The target is a CARD domain-containing protein from Patella caerulea, possibly a single domain of it: MQKQSSERIPDEHMAILQPHHDYMLDKIDPEPIVHSMFSKEIFSLDDKEQVLKADNRRNKMVIFLKLLYRSGSNAYPVFYEALENSGYVEMIKLFDDQDKQNRTSEPTFDLK

The starting antibody Fv, numbered sequentially along each chain: VH: QVQLQESGPGLVAPSQSLSITCTVSGFSLTRYRVNWVRQPPGKGLEWLGMIRFLGTTSYNSALKSRLSISKDNSKSQVFLKMNSLHTDDTARYYCARQRAFRIDYWGQGTTLTVSS VL: DIVLTQSPASLSASVGETVTITCRASGNINNLLAWYQQKQGKSPQLLVYSASTLADGVPSRFSGSGSGTQYSLKINSLQPEDFGSYYCQHQNSLSGTFGGGTKLEIK

Structure prediction before any mutation:
Amino acid sequence: MQKQSSERIPDEHMAILQPHHDYMLDKIDPEPIVHSMFSKEIFSLDDKEQVLKADNRRNKMVIFLKLLYRSGSNAYPVFYEALENSGYVEMIKLFDDQDKQNRTSEPTFDLK
Amino acid sequence: QVQLQESGPGLVAPSQSLSITCTVSGFSLTRYRVNWVRQPPGKGLEWLGMIRFLGTTSYNSALKSRLSISKDNSKSQVFLKMNSLHTDDTARYYCARQRAFRIDYWGQGTTLTVSS
Amino acid sequence: DIVLTQSPASLSASVGETVTITCRASGNINNLLAWYQQKQGKSPQLLVYSASTLADGVPSRFSGSGSGTQYSLKINSLQPEDFGSYYCQHQNSLSGTFGGGTKLEIK
């Protein structure tokens, strides 16, 4: 199964991910995550093998993020759940805080 | 503005099935998970289950055989079904929006009475 | 599955007192614990999440603390509007289990 070469991650999702690009490179082990991306059909078998073939964790994550950013509208939700299942609690907090910041036009009732 | 509103049958006989609809507004069901929670009269909160971004579910293990949660993203609706009702299922049923590791918005709840 | 044990089940206190409610988890929950207030006849409302982070708009007289398996909610200088029920919850991607609740009554 090949990924959709003409489809990229939605701007809304990229706006959550991009500010944390360097953090993800430094902190995440993509190996357990990439299996979930493949089983949920976000990554092709070739994509998974390309990630796993890289020499170290950081280089695997470089390839992983490159693939993630061009993997369509379900890429972010599947990635989010894979991170949760792998125990990346701080990453999830960063994403949720970023999404809140990005949605500054939403009404809030924080008086009192 | 974020709102969740439950709508259900009110009164159901034992052994029958419950269907409750949660209608949400102000957010997308593709971006937030929704939980179901019930509260028997005078008792505490009991978590029933959740539905995630892409429609996968988790359930309270004690109730799993009787529960089904589903959603329709285009209608902004989440559905709770519970089979084989007992009088012990009498409770107020809430739907609630999950944000990361907490519930940040609750519906008003709808009361189900299971009585012959 | 994680079980949360809240204590006390009920508590009487006067306006102006300081109270503490505890929540004990059956296993390490890594600070993934939230506290909710429920006033009579109303839906619950979030007070604290991640063990110690106050939700937006919650008065600073509320504070959460704890780690591992032991967690507490403290209410300094009780106000009339603080009476009601309080619940702890462990929420993750698989479940959202609640403690048994603590009813805080006016003395």

All structures and changes in binding described here were computed, and none was measured.

## Design 1: H:Arg31 and H:Arg99

H:Arg31→Lys with H:Arg99→Tyr ranked far lower than the starting design. (H: and L: mark the antibody's heavy and light chains; unprefixed residues are the target's.) In CDR-H1, H:Arg31 had formed salt bridges with Glu12 and Asp99, while H:Arg99 in CDR-H3 had rested against Lys100. Lysine keeps the charge but lacks arginine's broad hydrogen-bonding group, and tyrosine gives up the charge altogether. The variant had no reliable placement on the target, and either mutation could have been responsible.

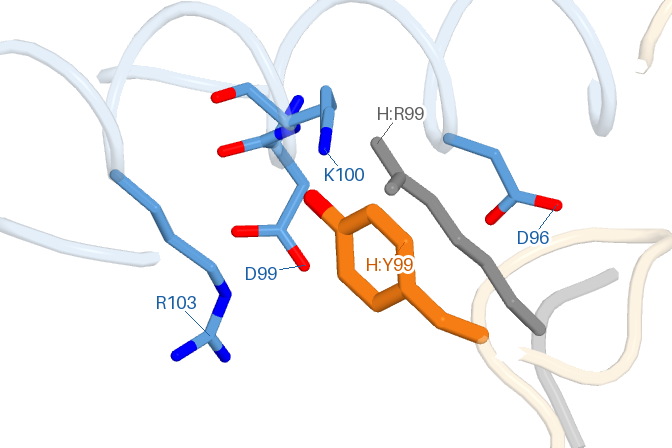
H:Arg99→Tyr with Asp96, Asp99, Lys100 and Arg103, showing the old side chain in gray, the new in orange and the target's residues in blue. These views use one predicted model apiece and draw its polar contacts as dashes; the text counts only contacts that most of the models share.

## Design 2: H:Arg33 and L:Asp56

Pairing H:Arg33→Ala with L:Asp56→Glu was predicted to be severely damaging. Both original residues had made salt bridges, H:Arg33 from CDR-H1 to Glu84 and L:Asp56 from CDR-L2 to Lys100. Alanine cannot make the first, and glutamate lengthens the acidic partner of the second. The complex became too uncertain to show which mattered more.

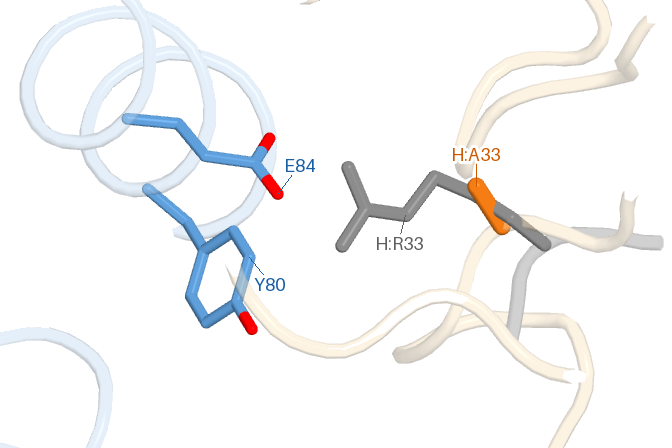
H:Arg33→Ala beside the target's Tyr80 and Glu84.

## Design 3: H:Arg33

H:Arg33→Met alone also scored far below the start, with no convincing binding mode. Methionine is long and flexible like arginine, but neutral, so it cannot pair with Glu84. This suggested that the position needed charge as well as reach.

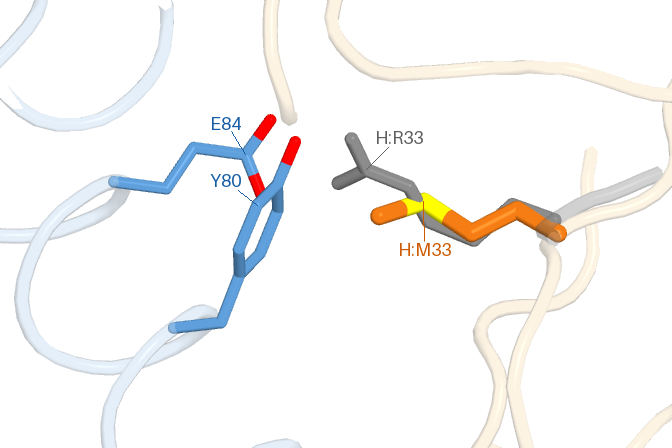
H:Arg33→Met, with Tyr80 and Glu84 of the target.

## Design 4: L:Ser93

With L:Ser93→Gln, the antibody was much less likely to bind, by the model. This CDR-L3 serine had sat against Glu84 and hydrogen-bonded to Asn85. Glutamine can hydrogen-bond too, but may have been too large so close to the target's helix. No dependable complex emerged to confirm that.

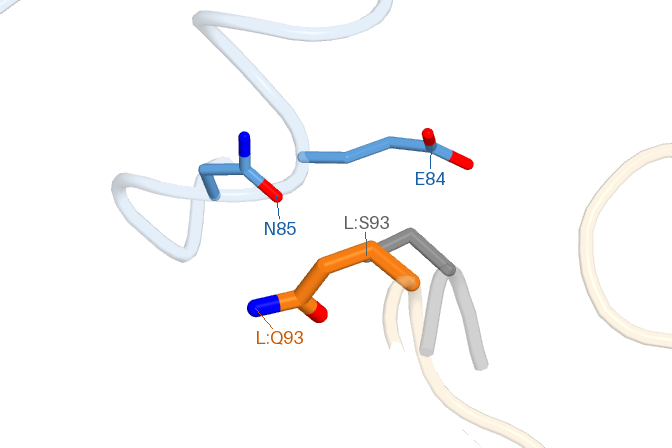
L:Ser93→Gln overlaid on the earlier design's pose, near Glu84 and Asn85.

## Design 5: H:Arg99

H:Arg99→Glu was predicted to diminish binding sharply, and the antibody's placement was again unresolved. The arginine had lain against Lys100, which might seem a good partner for an acid. But Asp96 and Asp99 were also nearby, and the reversed charge probably suited that surface poorly.

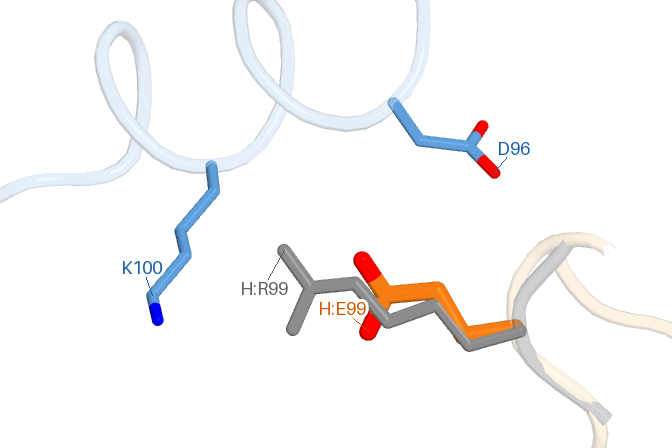
H:Arg99→Glu superimposed on the earlier design's pose, with Asp96 and Lys100.

## Design 6: L:Asn30

L:Asn30→Gln ranked far higher than the start and became the running best. The CDR-L1 asparagine had made no persistent contact, whereas glutamine, one methylene longer, just reached Val89. Elsewhere, H:Arg99 came close to the like-charged Arg103, hardly an obvious benefit. These small changes did not explain so large a gain.

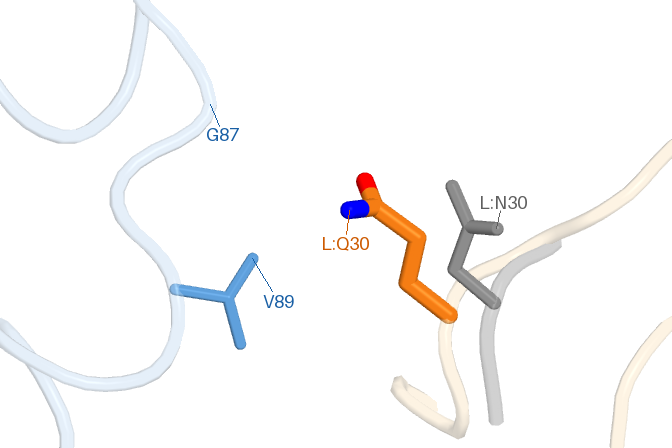
L:Asn30→Gln near the target's Gly87 and Val89.

## Design 7: H:Tyr32 and H:Arg102

Added to the running best, H:Tyr32→Trp and H:Arg102→His were predicted to be highly damaging. H:Tyr32 in CDR-H1 had only brushed Asp99 and Arg103, but H:Arg102 in CDR-H3 had formed a salt bridge with Asp96. Histidine is shorter and mostly neutral, and tryptophan needs more room than tyrosine. Lost charge or crowding could explain why the model found no settled arrangement.

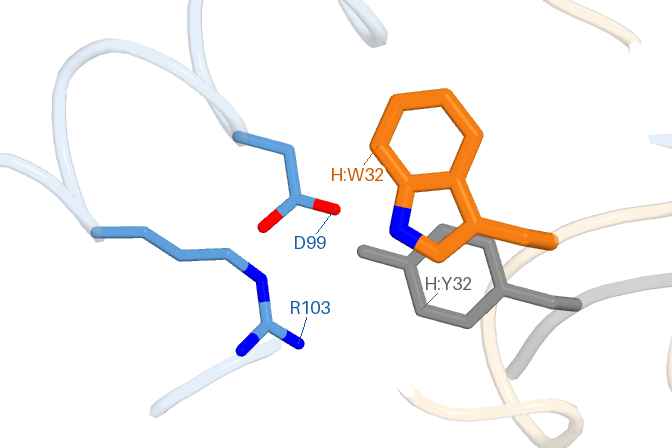
H:Tyr32→Trp alongside Asp99 and Arg103.

## Design 8: H:Leu54

H:Leu54→Met scored below the running best. The CDR-H2 leucine had packed against Asn74 and Pro77, and methionine kept those contacts while extending to Val78. The contacts therefore did not account for the decline, although a more flexible side chain may cost more to hold in place.

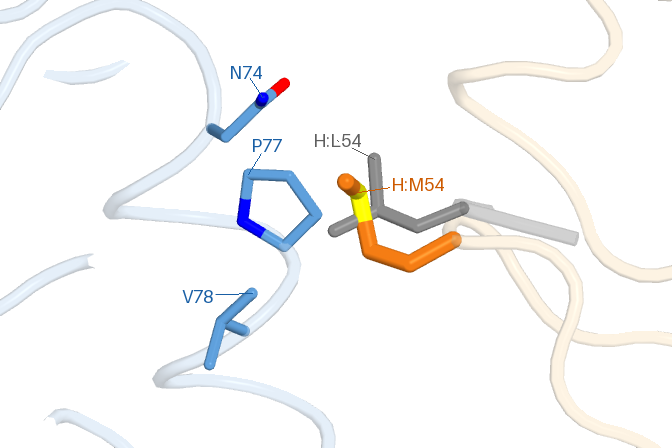
H:Leu54→Met with the target's Asn74, Pro77 and Val78.

## Design 9: H:Ser58 and L:Ser93

Together, H:Ser58→Asn and L:Ser93→Gly were predicted to boost binding, and they joined L:Gln30 in a new running best. Position 58 in CDR-H2 made no lasting contact with either side chain. Glycine gave up the serine's hydrogen bond to Asn85 and only grazed Glu84. Meanwhile, H:Arg52 in CDR-H2 gained a salt bridge to Glu84 and a hydrogen bond to Asn85, and H:Phe101 in CDR-H3 exchanged contact with Glu84 for packing on Lys93.

Removing the serine side chain may have made room for H:Arg52, which would fit the poor showing of the larger glutamine in design 4. Neither mutation was tested alone, however, so the credit belongs to the pair.

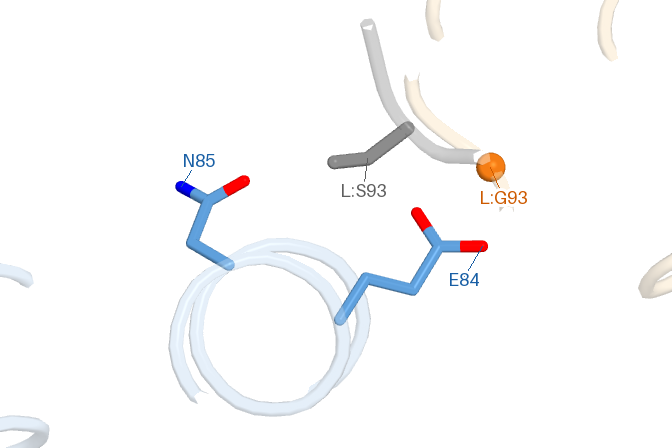
L:Ser93→Gly next to Glu84 and Asn85.

## Design 10: L:Asn31 and L:Asn92

L:Asn31→Gly combined with L:Asn92→Tyr ranked lower than the new running best. Position 31 in CDR-L1 had no stable target contact before or after. In CDR-L3, L:Asn92 had lightly touched Glu84, and tyrosine lost that contact. H:Leu54 gained packing against Val78 and Glu81 and a backbone hydrogen bond to Glu81, hinting at a shift of the antibody that brought no net benefit.

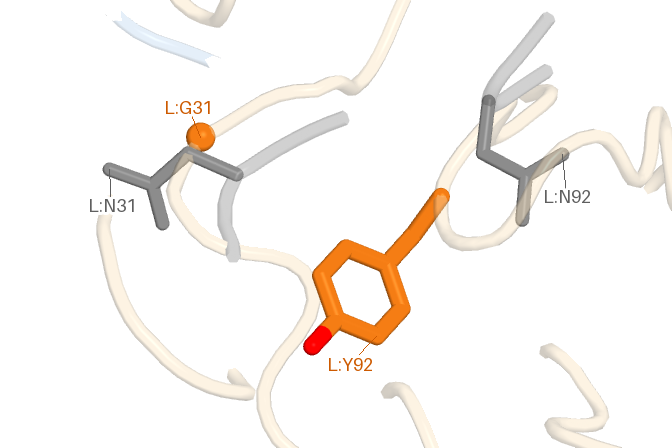
L:Asn92→Tyr and L:Asn31→Gly, with no target residue near enough to draw.

## Design 11: H:Arg33

The model judged H:Arg33→Val far less likely to bind than the running best and could not place it with confidence. Short, branched and nonpolar, valine had no way to replace the salt bridge to Glu84. Having H:Arg52 on the same glutamate apparently did not make H:Arg33 dispensable.

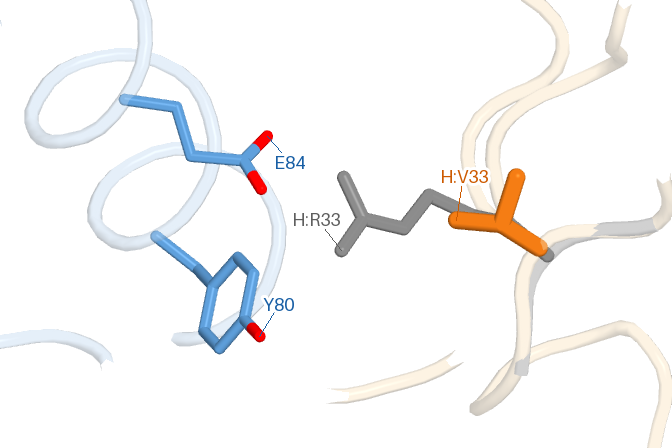
H:Arg33→Val laid over the earlier design's pose, with Tyr80 and Glu84.

## Design 12: L:Asn92

On its own, L:Asn92→Tyr scored far below the running best. As in design 10, the light touch on Glu84 vanished and H:Leu54 made the same gains at Val78 and Glu81. The tyrosine was thus enough to cause a loss, which L:Asn31→Gly seemed to have softened. Its bulk may have disturbed the light-chain loops, since so faint a lost contact hardly explained the drop.

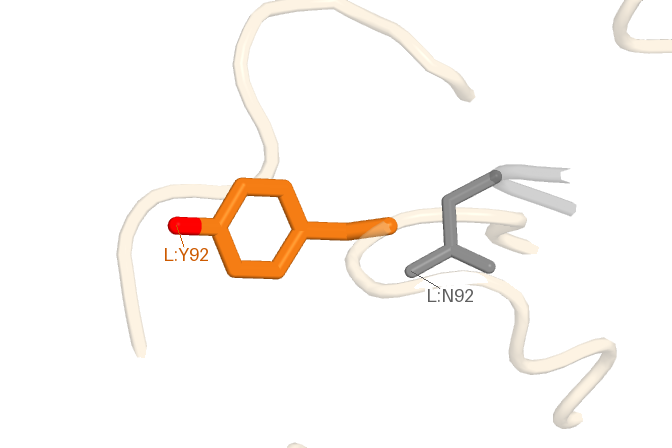
L:Asn92→Tyr, with no target residue close enough to appear.

## Design 13: H:Tyr32 and H:Arg102

H:Tyr32→Phe with H:Arg102→Tyr was predicted to diminish binding. Phenylalanine packed against Arg103, which the tyrosine had only skimmed. At position 102, the salt bridge to Asp96 became a hydrogen bond, and the like-charge approach to Lys100 disappeared. H:Arg99 gained packing on Asp96, while H:Phe53 in CDR-H2 lost it on Glu81. As in design 7, giving up the ion pair was a plausible cost, but position 32 had changed too.

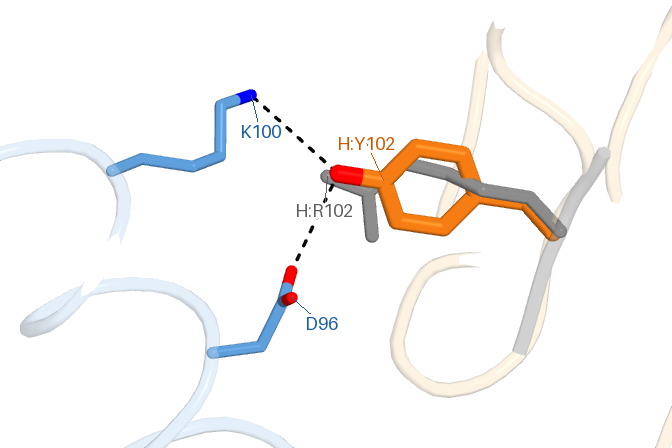
H:Arg102→Tyr with the target's Asp96 and Lys100.

## Design 14: H:Tyr32 and L:Asn92

The combination of H:Tyr32→Phe and L:Asn92→Tyr ranked lower than the running best. The faint contacts with Arg103 and Glu84, respectively, were both lost. H:Leu54 again picked up Val78 and the backbone hydrogen bond to Glu81, and H:Arg99 packed on Asp96. The drop was smaller than with L:Asn92→Tyr alone, so phenylalanine may have partly offset it, though the contacts did not show how.

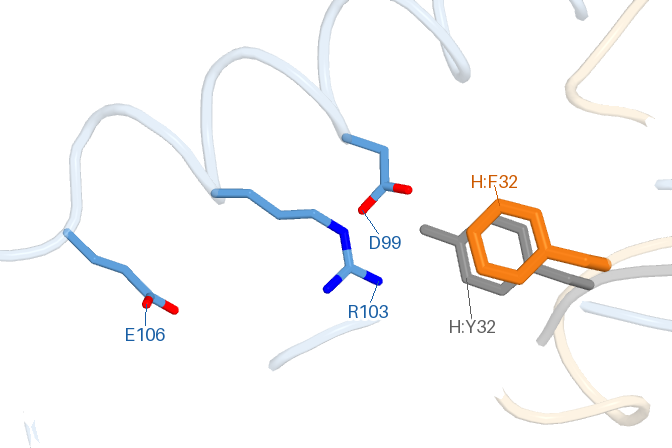
H:Tyr32→Phe near Asp99, Arg103 and Glu106.

## Design 15: H:Arg33

H:Arg33→Met, this time made in the design 9 background, was again predicted to be severely damaging. Here the complex could be interpreted: methionine packed against Glu84 in place of the salt bridge, and H:Arg102 no longer lay close to Lys100. Touching the glutamate was apparently no substitute for pairing with its charge.

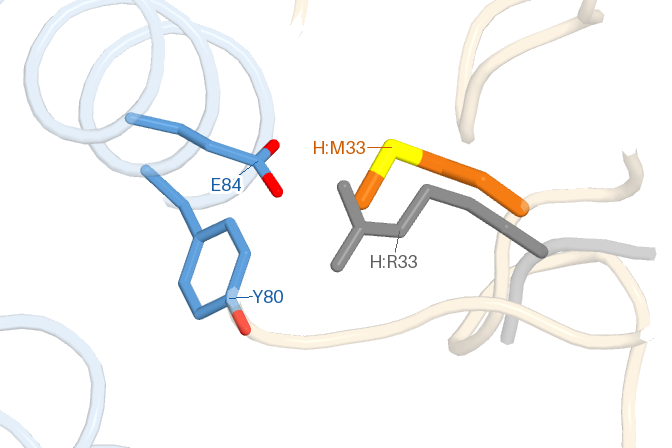
H:Arg33→Met shown with Tyr80 and Glu84.

## The overall best and what the target wants

Design 9 was the overall best, carrying L:Asn30→Gln, H:Ser58→Asn and L:Ser93→Gly. It ranked far higher than the start, with a confidently predicted interface.

Its sequence: VH: QVQLQESGPGLVAPSQSLSITCTVSGFSLTRYRVNWVRQPPGKGLEWLGMIRFLGTTNYNSALKSRLSISKDNSKSQVFLKMNSLHTDDTARYYCARQRAFRIDYWGQGTTLTVSS VL: DIVLTQSPASLSASVGETVTITCRASGNIQNLLAWYQQKQGKSPQLLVYSASTLADGVPSRFSGSGSGTQYSLKINSLQPEDFGSYYCQHQNGLSGTFGGGTKLEIK

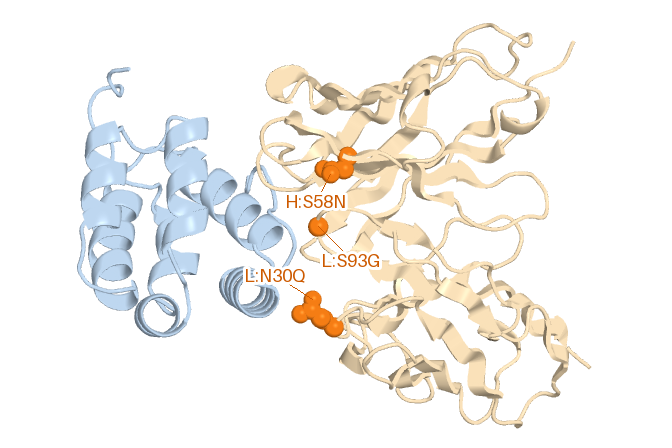
The whole final complex, with the target in pale blue, the binder in pale orange and side chains that differ from the start as orange spheres.

The predictions favor arginines facing the acidic residues on the target's helices. The evidence is strongest for H:Arg33 at Glu84, where every neutral replacement fared badly. In the best design, H:Arg52 also engaged Glu84 and Asn85, H:Arg31 paired with Glu12, H:Arg99 with Asp96 and Asp99, and H:Arg102 with Asp96. Nearby Lys100 and Arg103 did not stop the model from accepting these charges, and the framework residue L:Tyr49 hydrogen-bonded to Lys100.

Aromatic and aliphatic side chains supplied the packing: H:Phe53 on Pro77, Tyr80 and Glu81, H:Leu54 on Pro77, H:Ala100 on Asp96, H:Phe101 on Val89, Ile92 and Lys93, and L:Leu32 on Val89. Of these, only H:Leu54 was varied, and leucine was preferred to methionine.

In the light chain, the predictions favor glutamine at position 30 and a small residue at 93, where glycine did well in company with H:Asn58. They argue against tyrosine at L:92 or glutamine at L:93, against neutralizing or reversing the interface arginines, and against assuming that more contacts make a better design.